# Building around a phenylalanine: a minibinder for YbeY

A phenylalanine sits on a strand of the endoribonuclease YbeY from Thermotogota, amid a site that also offers tyrosines, histidines and acidic side chains. This surface is the target of a 63-residue minibinder, which meets it with a helix and neighboring strands. Nothing here is measured: structures and binding effects alike are computational predictions.

Target sequence: MKIIINNATSKEVDTDRLKELIVKILESELDELPDSTLNVLLTTDEEMTYYNETYRHKKGPTDVLSFEYGLDDPEAVGDIVISLETIEKQAKEFGNTFQEELSLMLIHGVLHILGYDHEGDEEEAKIMFEKQEDYFNKYGKNISI

Starting binder: QLPPYTPEEIELFRVEAPLIEKIRLRMYPDATVEVIRERDEYSDDLFFYLQRNGKVKKVKVHF

Modelled complex:
């Protein structure tokens, strides 16, 4: 599994720690990691930020855009796009550090790439959010230096 | 029989589709994309078809 994190922002981010978090989740969910790529884009895209604040903020799920290709795709299993501007605002709102909020959103995106979903069935949503909280407690908390 | 999409659902798609296309083009500038919404009794999902290098992939979108 190749994990590529592109930071298209001026904000300093510990990408090696984010890769470690991703690997821990994938190893917990899968017997073998696919021979493929997972891409992460960290951005401050204004349109994504506006969309999240206007249309998604009150729906509960945080502002991570995930493209699920399938675990059997030899080129990429998925793309995860995170707005760091949204992360900064949400961290303040929910009382988390920036790093904790970023980790939580990254966990959310990885679960989507694995096929978990929260927008259809209440039981599926419960399972996904329980896993998200569990991984956050195990690997996501206290990742700040 | 499925109910028709509400005006709010239609407007949301009109906002989401260009956003998805913009972000997808940033990641794969040489690809073409078509954003679609598929619904049945059990699911209401957002996808795009990614056409690149003579191949077409159906990609599921999550928010």

Each mutant is made from, and compared with, the best design so far, called the reference. Substitutions are always in the binder.

## The helix and the ends of the chain

What does reversing a charge with Glu16→Lys do? The glutamate rests against target Tyr51, hydrogen bonds to it and forms a salt bridge with target Arg56. The change is predicted to be tolerated, and the reference stays. Lysine keeps the packing without the polar bonds, which suggests that they add little net benefit.

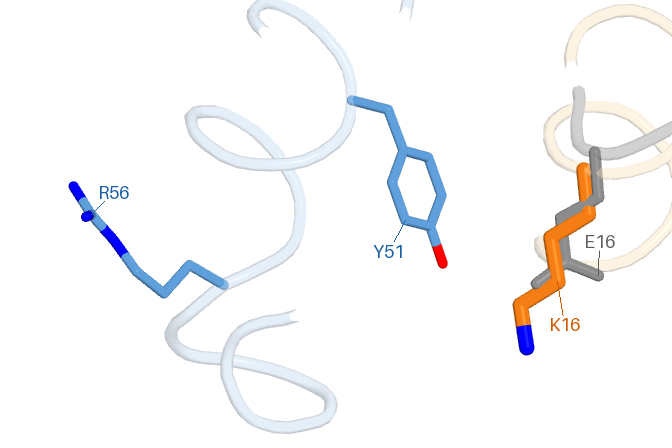
Glu16→Lys beside target Tyr51 and Arg56, with the old side chain gray, the new one orange and target residues blue. Here and below, any dashes link polar atoms that lie close in one sampled model; the discussion ignores those that don't recur across predictions.

Does Thr6→Asp matter? This loop threonine has no lasting contact with YbeY. The mutant ranks worse. Aspartate finds no partner either, and the backbone of binder Phe63 loses a hydrogen bond to target His112. The local contacts do not explain the result.

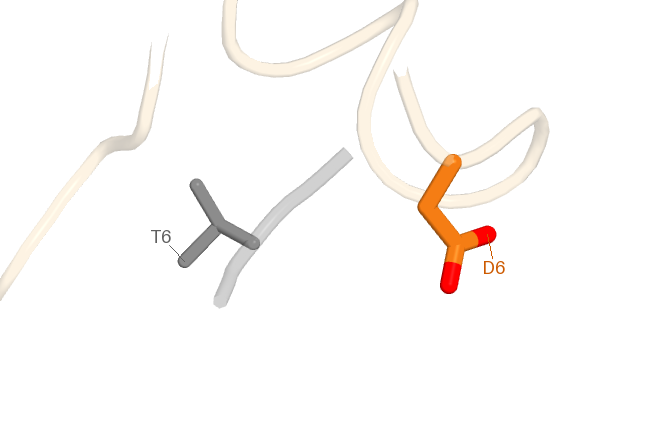
Thr6→Asp, with the old binder laid onto the new pose and no target residue near enough to draw.

How does Val61→Thr + Phe63→Leu fare? The valine touches target Phe67, while the phenylalanine meets target Tyr51, Arg56 and Leu65 and bonds through its backbone to His112 and His118. Computed binding is about level, so neither change is kept. Threonine, shaped like valine, still touches Phe67. Leucine retains Leu65 and makes a backbone hydrogen bond to Arg56, perhaps offsetting the lost contacts.

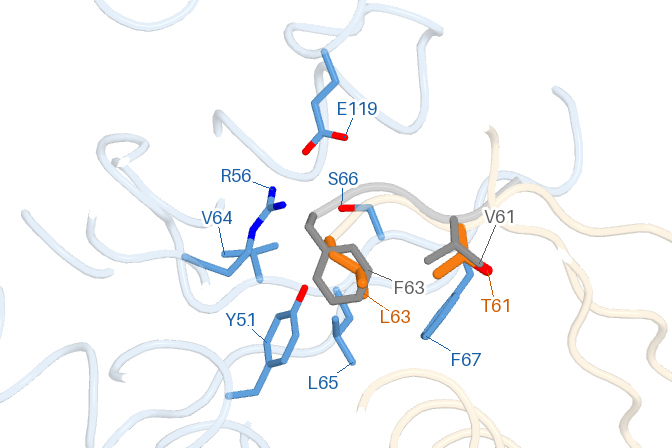
Val61→Thr + Phe63→Leu near target Tyr51, Arg56, Leu65 and Phe67.

What about Val15→Ile + Glu16→Tyr + Ile23→Val? Binder Val15 lies against target Tyr51 and Tyr55, Glu16 bonds to target Tyr51 and Arg56, and Ile23 reaches target Leu65, Phe67 and Val81. Predicted affinity decreases. Position 15 keeps its partners, but the tyrosine only leans on Tyr51 and the shorter valine reaches only Val81. A less well filled hydrophobic patch is one possible cause.

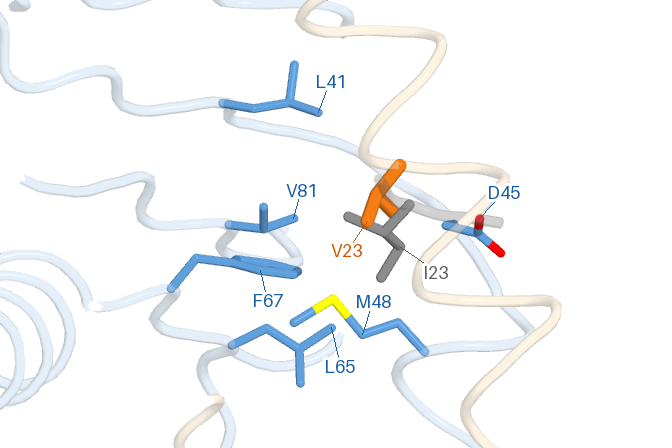
Ile23→Val among target Leu65, Phe67 and Val81.

## The aromatic patch and its acidic borders

What follows from Glu16→Gln + Lys57→Arg? The glutamate pairs with target Tyr51 and Arg56; the lysine lies along target Tyr69 and bridges to Asp73 and Glu75. The ranking hardly moves, and the reference stands. Glutamine preserves the Tyr51 hydrogen bond and arginine the salt bridges at 57, so similar chemistry probably does a similar job.

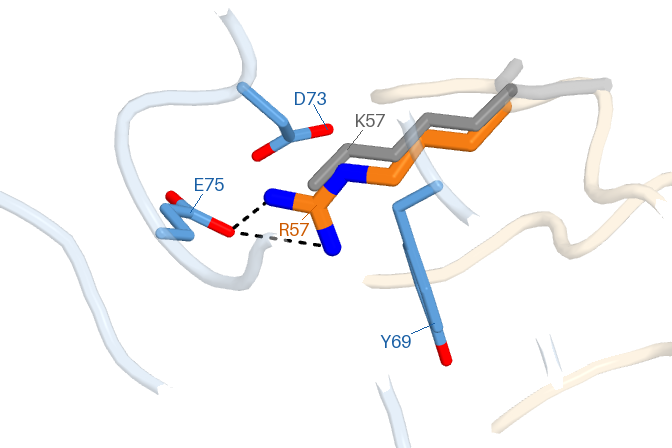
Lys57→Arg beside target Tyr69, Asp73 and Glu75.

How does the interface respond to Arg26→Glu + Phe48→Gln? The arginine hydrogen bonds to target Thr43, and the phenylalanine meets target Phe67. Computed binding goes down sharply, and the binder cannot be placed reliably. An acid near target Asp45 and a polar group by Phe67 could each be unfavorable, but their effects cannot be separated.

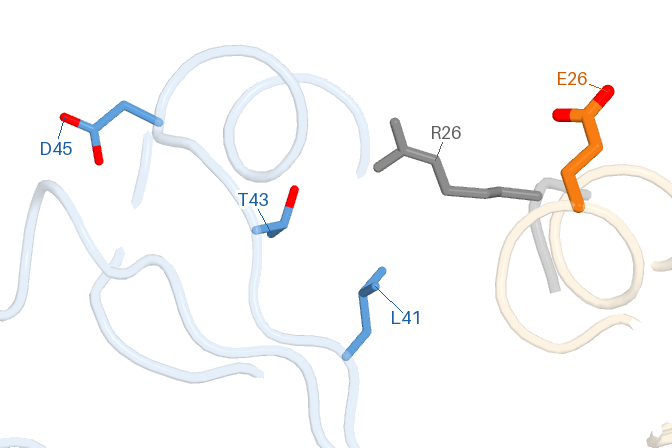
Arg26→Glu with target Leu41, Thr43 and Asp45.

What happens with Leu19→Lys + Phe48→Met? The leucine nestles among target Glu47, Met48 and Tyr51, and the phenylalanine adjoins target Phe67. This pair is predicted to be damaging. Methionine still reaches Phe67, but lysine merely grazes target Tyr50, and binder Val15 and Glu16 lose tyrosine contacts. A charge in this largely nonpolar spot may loosen the helix's fit.

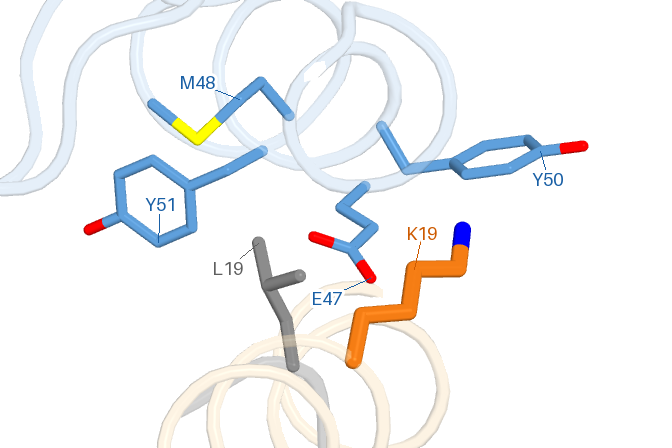
Leu19→Lys near target Glu47, Met48, Tyr50 and Tyr51.

Where does Leu12→Phe + Arg24→Trp + Val59→Lys lead? The leucine contacts target Tyr51 and Tyr55, the arginine brushes target Phe67, and the valine covers target Phe67 and Tyr69. The mutant ranks worse. Tryptophan engages Phe67 and Tyr69, and lysine bridges to target Glu68, but the binder shifts and its new Phe12 has no stable partner. The new contacts appear to come at the expense of the helix's existing fit.

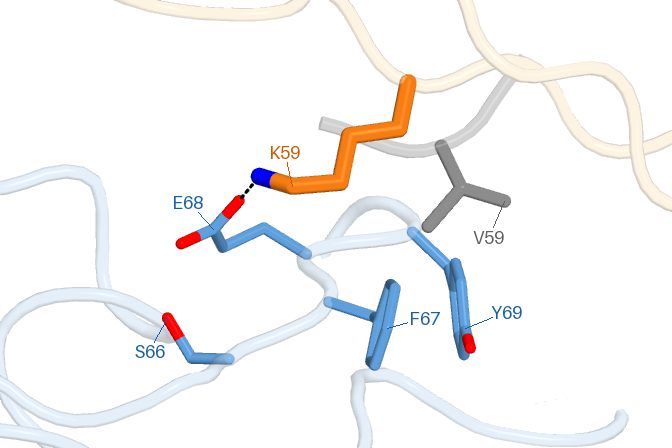
Val59→Lys alongside target Ser66, Phe67, Glu68 and Tyr69.

What is the effect of Val15→Ala + Lys22→Asn + Lys57→Tyr? The valine touches target Tyr51 and Tyr55. Binder Lys22 pairs with target Asp45 and Glu47, and binder Lys57 with target Asp73 and Glu75. Predicted affinity decreases greatly, leaving no trustworthy model of the complex. Removing positive charge from both acidic borders is a plausible cause, though the smaller residue at 15 could contribute.

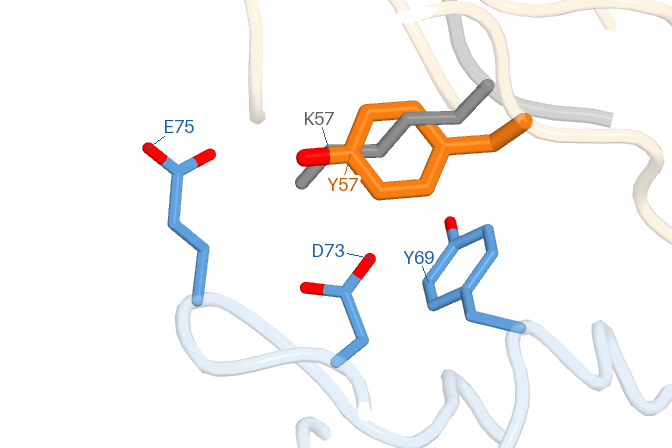
Lys57→Tyr with target Tyr69, Asp73 and Glu75.

And Lys22→Arg + Lys60→Leu + Phe63→Val? Binder Lys22 bridges to target Asp45 and Glu47, while Lys60 bridges to target Asp117 and pairs backbones with target Glu68. The phenylalanine meets target Tyr51, Arg56 and Leu65. The combination ranks far worse, and its placement is too uncertain to read contacts from. Losing both a charge and bulk near the binder's tail may be responsible.

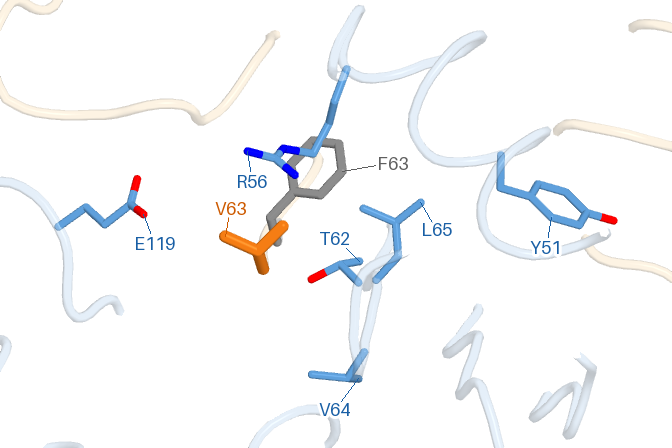
Phe63→Val near target Tyr51, Arg56, Val64 and Leu65.

What comes of Leu19→Tyr + Arg24→Met? The leucine sits against target Glu47, Met48 and Tyr51, and the arginine only skims target Phe67. Computed binding goes up, and this mutant becomes the reference. Tyrosine keeps leucine's partners, methionine settles onto Phe67, and binder Leu50 gains contact with target Tyr69. A flexible nonpolar chain likely suits the Phe67 ring, although either substitution could supply the gain.

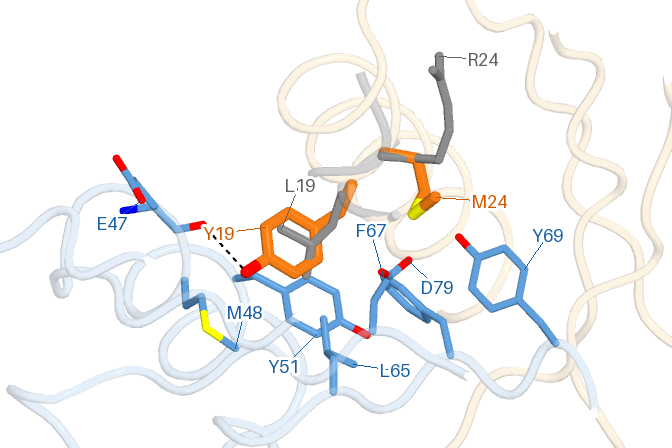
Leu19→Tyr + Arg24→Met with target Glu47, Met48, Tyr51 and Phe67.

## Where helix and strands share the surface

How does Glu16→Lys + Arg26→Leu + Leu50→Phe compare? In the new reference, the glutamate bonds to target Tyr51 and Arg56, the arginine has no regular partner, and the leucine touches target Tyr69. The set is predicted to be severely damaging. Phenylalanine retains Tyr69 and the new leucine grazes target Leu41, but binder Lys16 and Tyr19 both leave Tyr51. Since Glu16→Lys alone is tolerated in the starting design, its companions or the changed background probably matter.

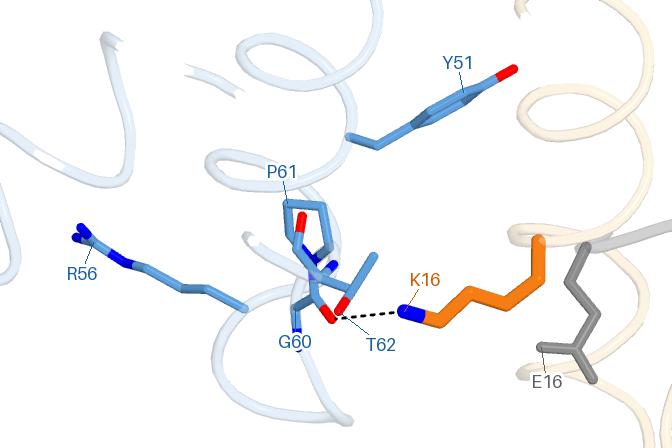
Glu16→Lys near target Tyr51, Arg56 and Pro61.

What does Tyr28→Phe + Lys57→Arg + Lys58→Thr change? The tyrosine hydrogen bonds to target Asp79, binder Lys57 meets target Tyr69, Asp73 and Glu75, and binder Lys58 has no persistent contact. Computed binding goes down steeply. Arginine keeps the salt bridges and threonine makes only glancing contact. Phenylalanine, lacking a hydroxyl, cannot bond to Asp79, and binder Phe63 loses backbone bonds to target histidines. The missing hydroxyl is a reasonable but unproven suspect.

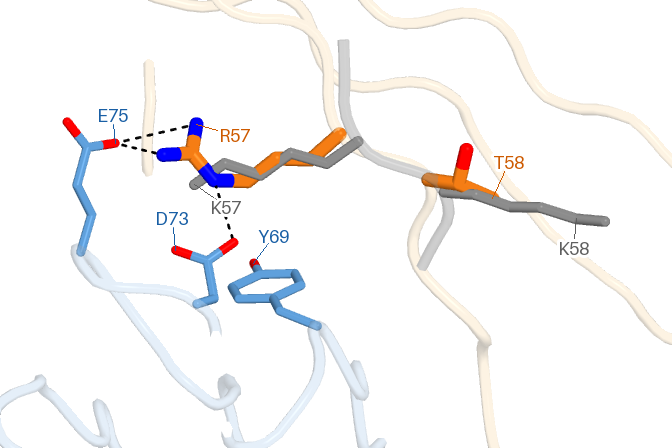
Lys57→Arg + Lys58→Thr beside target Tyr69, Asp73 and Glu75.

What does Phe48→Ile do alone? The original ring lies against target Phe67. Predicted affinity increases, and isoleucine is carried forward. It still touches Phe67, while binder Ile23 gains target Leu65 and binder Met27 gains target Phe67 and Val81. The smaller, branched side chain seems to give the neighboring helix room to settle.

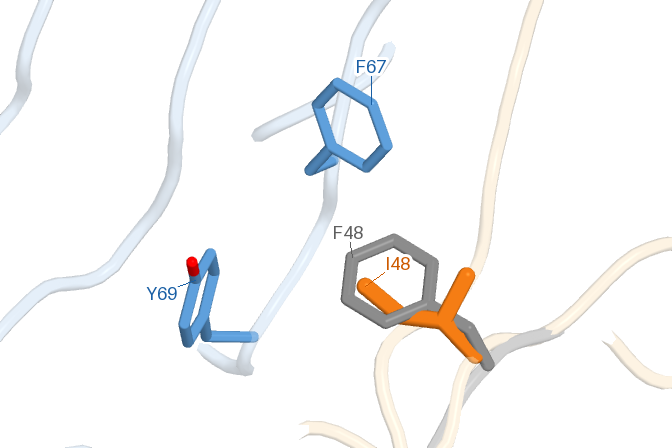
Phe48→Ile next to target Phe67 and Tyr69.

How about Ile23→Phe + Lys60→Ser? The isoleucine spans target Leu65, Phe67 and Val81, and the lysine bridges to target Asp117. This mutant ranks worse. The new ring touches target Asp45 instead of Phe67, while serine keeps the backbone bond to target Glu68 but loses the salt bridge. Excess bulk, lost charge or both could explain it.

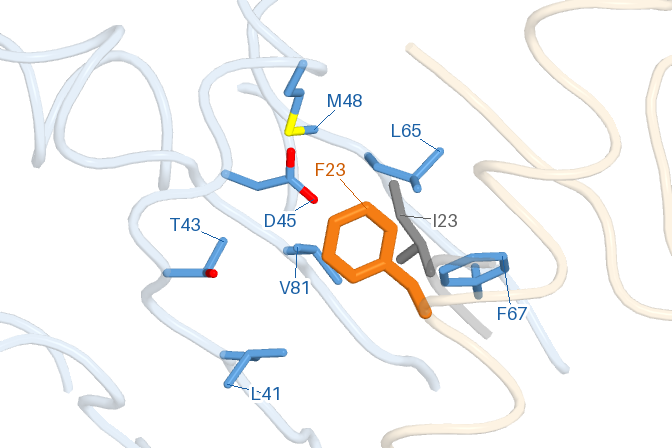
Ile23→Phe among target Asp45, Leu65, Phe67 and Val81.

## The helix beside target Asp45 and Glu47

What results from Pro18→Ala + Tyr19→Leu + Lys22→Arg? The proline has no stable target contact, the tyrosine meets target Glu47, Met48 and Tyr51, and the lysine pairs with Glu47. The trio is predicted to be advantageous and becomes the reference. Leucine rests on Met48 and Tyr51, and arginine bridges to target Asp45 as well as Glu47. Its broad charged tip may help, as may removing a proline from the helix, but neither effect is isolated.

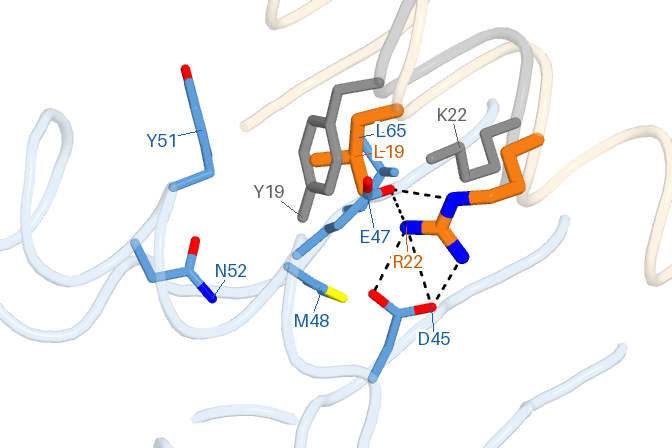
Tyr19→Leu + Lys22→Arg with target Asp45, Glu47, Met48 and Tyr51.

What if charges are rearranged by Met24→Lys + Arg26→Glu? The methionine contacts target Phe67, and the arginine hydrogen bonds to target Thr43. Computed binding goes down. Lysine keeps Phe67 and adds bonds to target Tyr69 and Asp79, but glutamate loses Thr43 and lies near target Asp45. Repulsion between these acids may outweigh the additions.

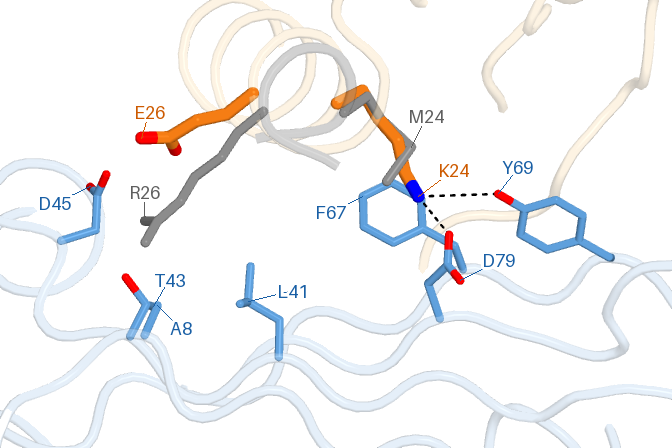
Met24→Lys + Arg26→Glu near target Thr43, Asp45, Phe67, Tyr69 and Asp79.

Where does Leu19→Ala + Arg26→Lys + Leu50→Trp rank? Binder Leu19 touches target Met48 and Tyr51, Arg26 bonds to target Thr43, and Leu50 meets target Tyr69. It ranks much worse. Lysine trades Thr43 for a salt bridge with target Asp45 and tryptophan retains Tyr69, but alanine falls out of contact. The lost packing at 19 is a likely contributor.

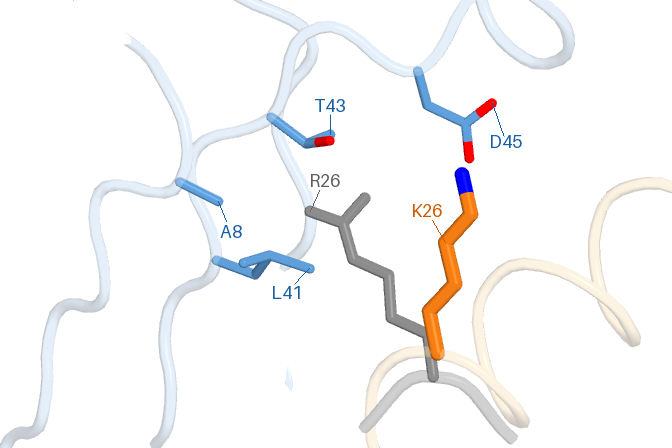
Arg26→Lys beside target Leu41, Thr43 and Asp45.

Does Val15→Ile + Arg22→Lys + Phe47→Tyr make a difference? The valine now only brushes target Tyr51 and Tyr55, the arginine bridges to target Asp45 and Glu47, and the phenylalanine has no settled partner. Predicted affinity is essentially unchanged, so the reference is retained. Isoleucine reaches Tyr55, lysine keeps the salt bridges, and tyrosine stays unengaged. Either positive residue appears workable at 22.

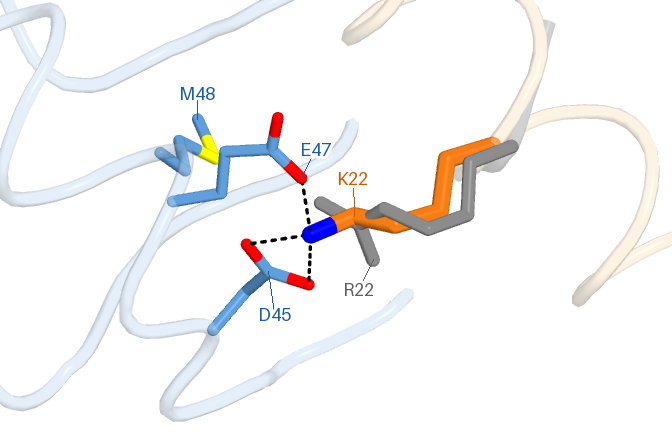
Arg22→Lys with target Asp45, Glu47 and Met48.

## The whole interface

The best design carries Pro18→Ala + Lys22→Arg + Arg24→Met + Phe48→Ile. It ranks far better than the start, and its interface is predicted with confidence.

Final binder: QLPPYTPEEIELFRVEAALIERIMLRMYPDATVEVIRERDEYSDDLFIYLQRNGKVKKVKVHF

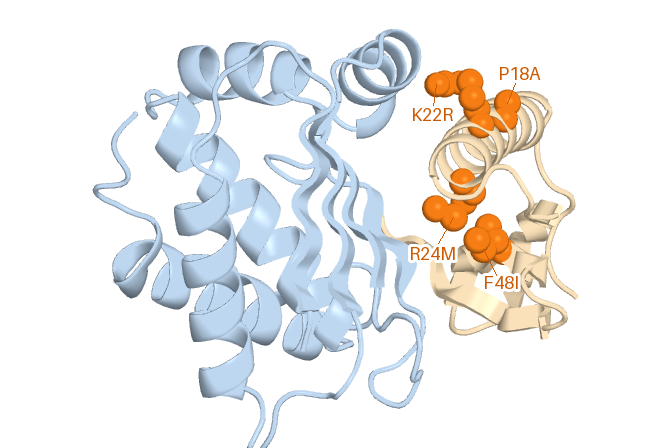
The final complex, with the target pale blue, the binder pale orange and side chains that differ from the start as orange spheres.

The predictions favor a fitted nonpolar cover over target Phe67, made by binder Ile20, Met24, Ile48, Val59 and Val61. Only Phe48→Ile is shown to help on its own. Nearby, binder Ile23 suits target Val81, and position 19 favors leucine or tyrosine against target Met48 and Tyr51.

Around this core, the favored designs have positive residues at 22, facing target Asp45 and Glu47, at 57, facing target Asp73 and Glu75, and at 60, facing target Asp117. They keep binder Arg26 near target Thr43 and binder Tyr28 bonded to target Asp79. The backbones of binder Lys60 and His62 pair with the target strand at Glu68 and Ser66, and phenylalanine or leucine at 63 covers target Leu65. Position 16 is more permissive.

The predictions argue against an acid at 6 and, less directly because the changes come in groups, against an acid at 26, lysine or alanine at 19, resizing Ile23, removing the Tyr28 hydroxyl, or stripping positive charge from the binder where it faces the acidic borders.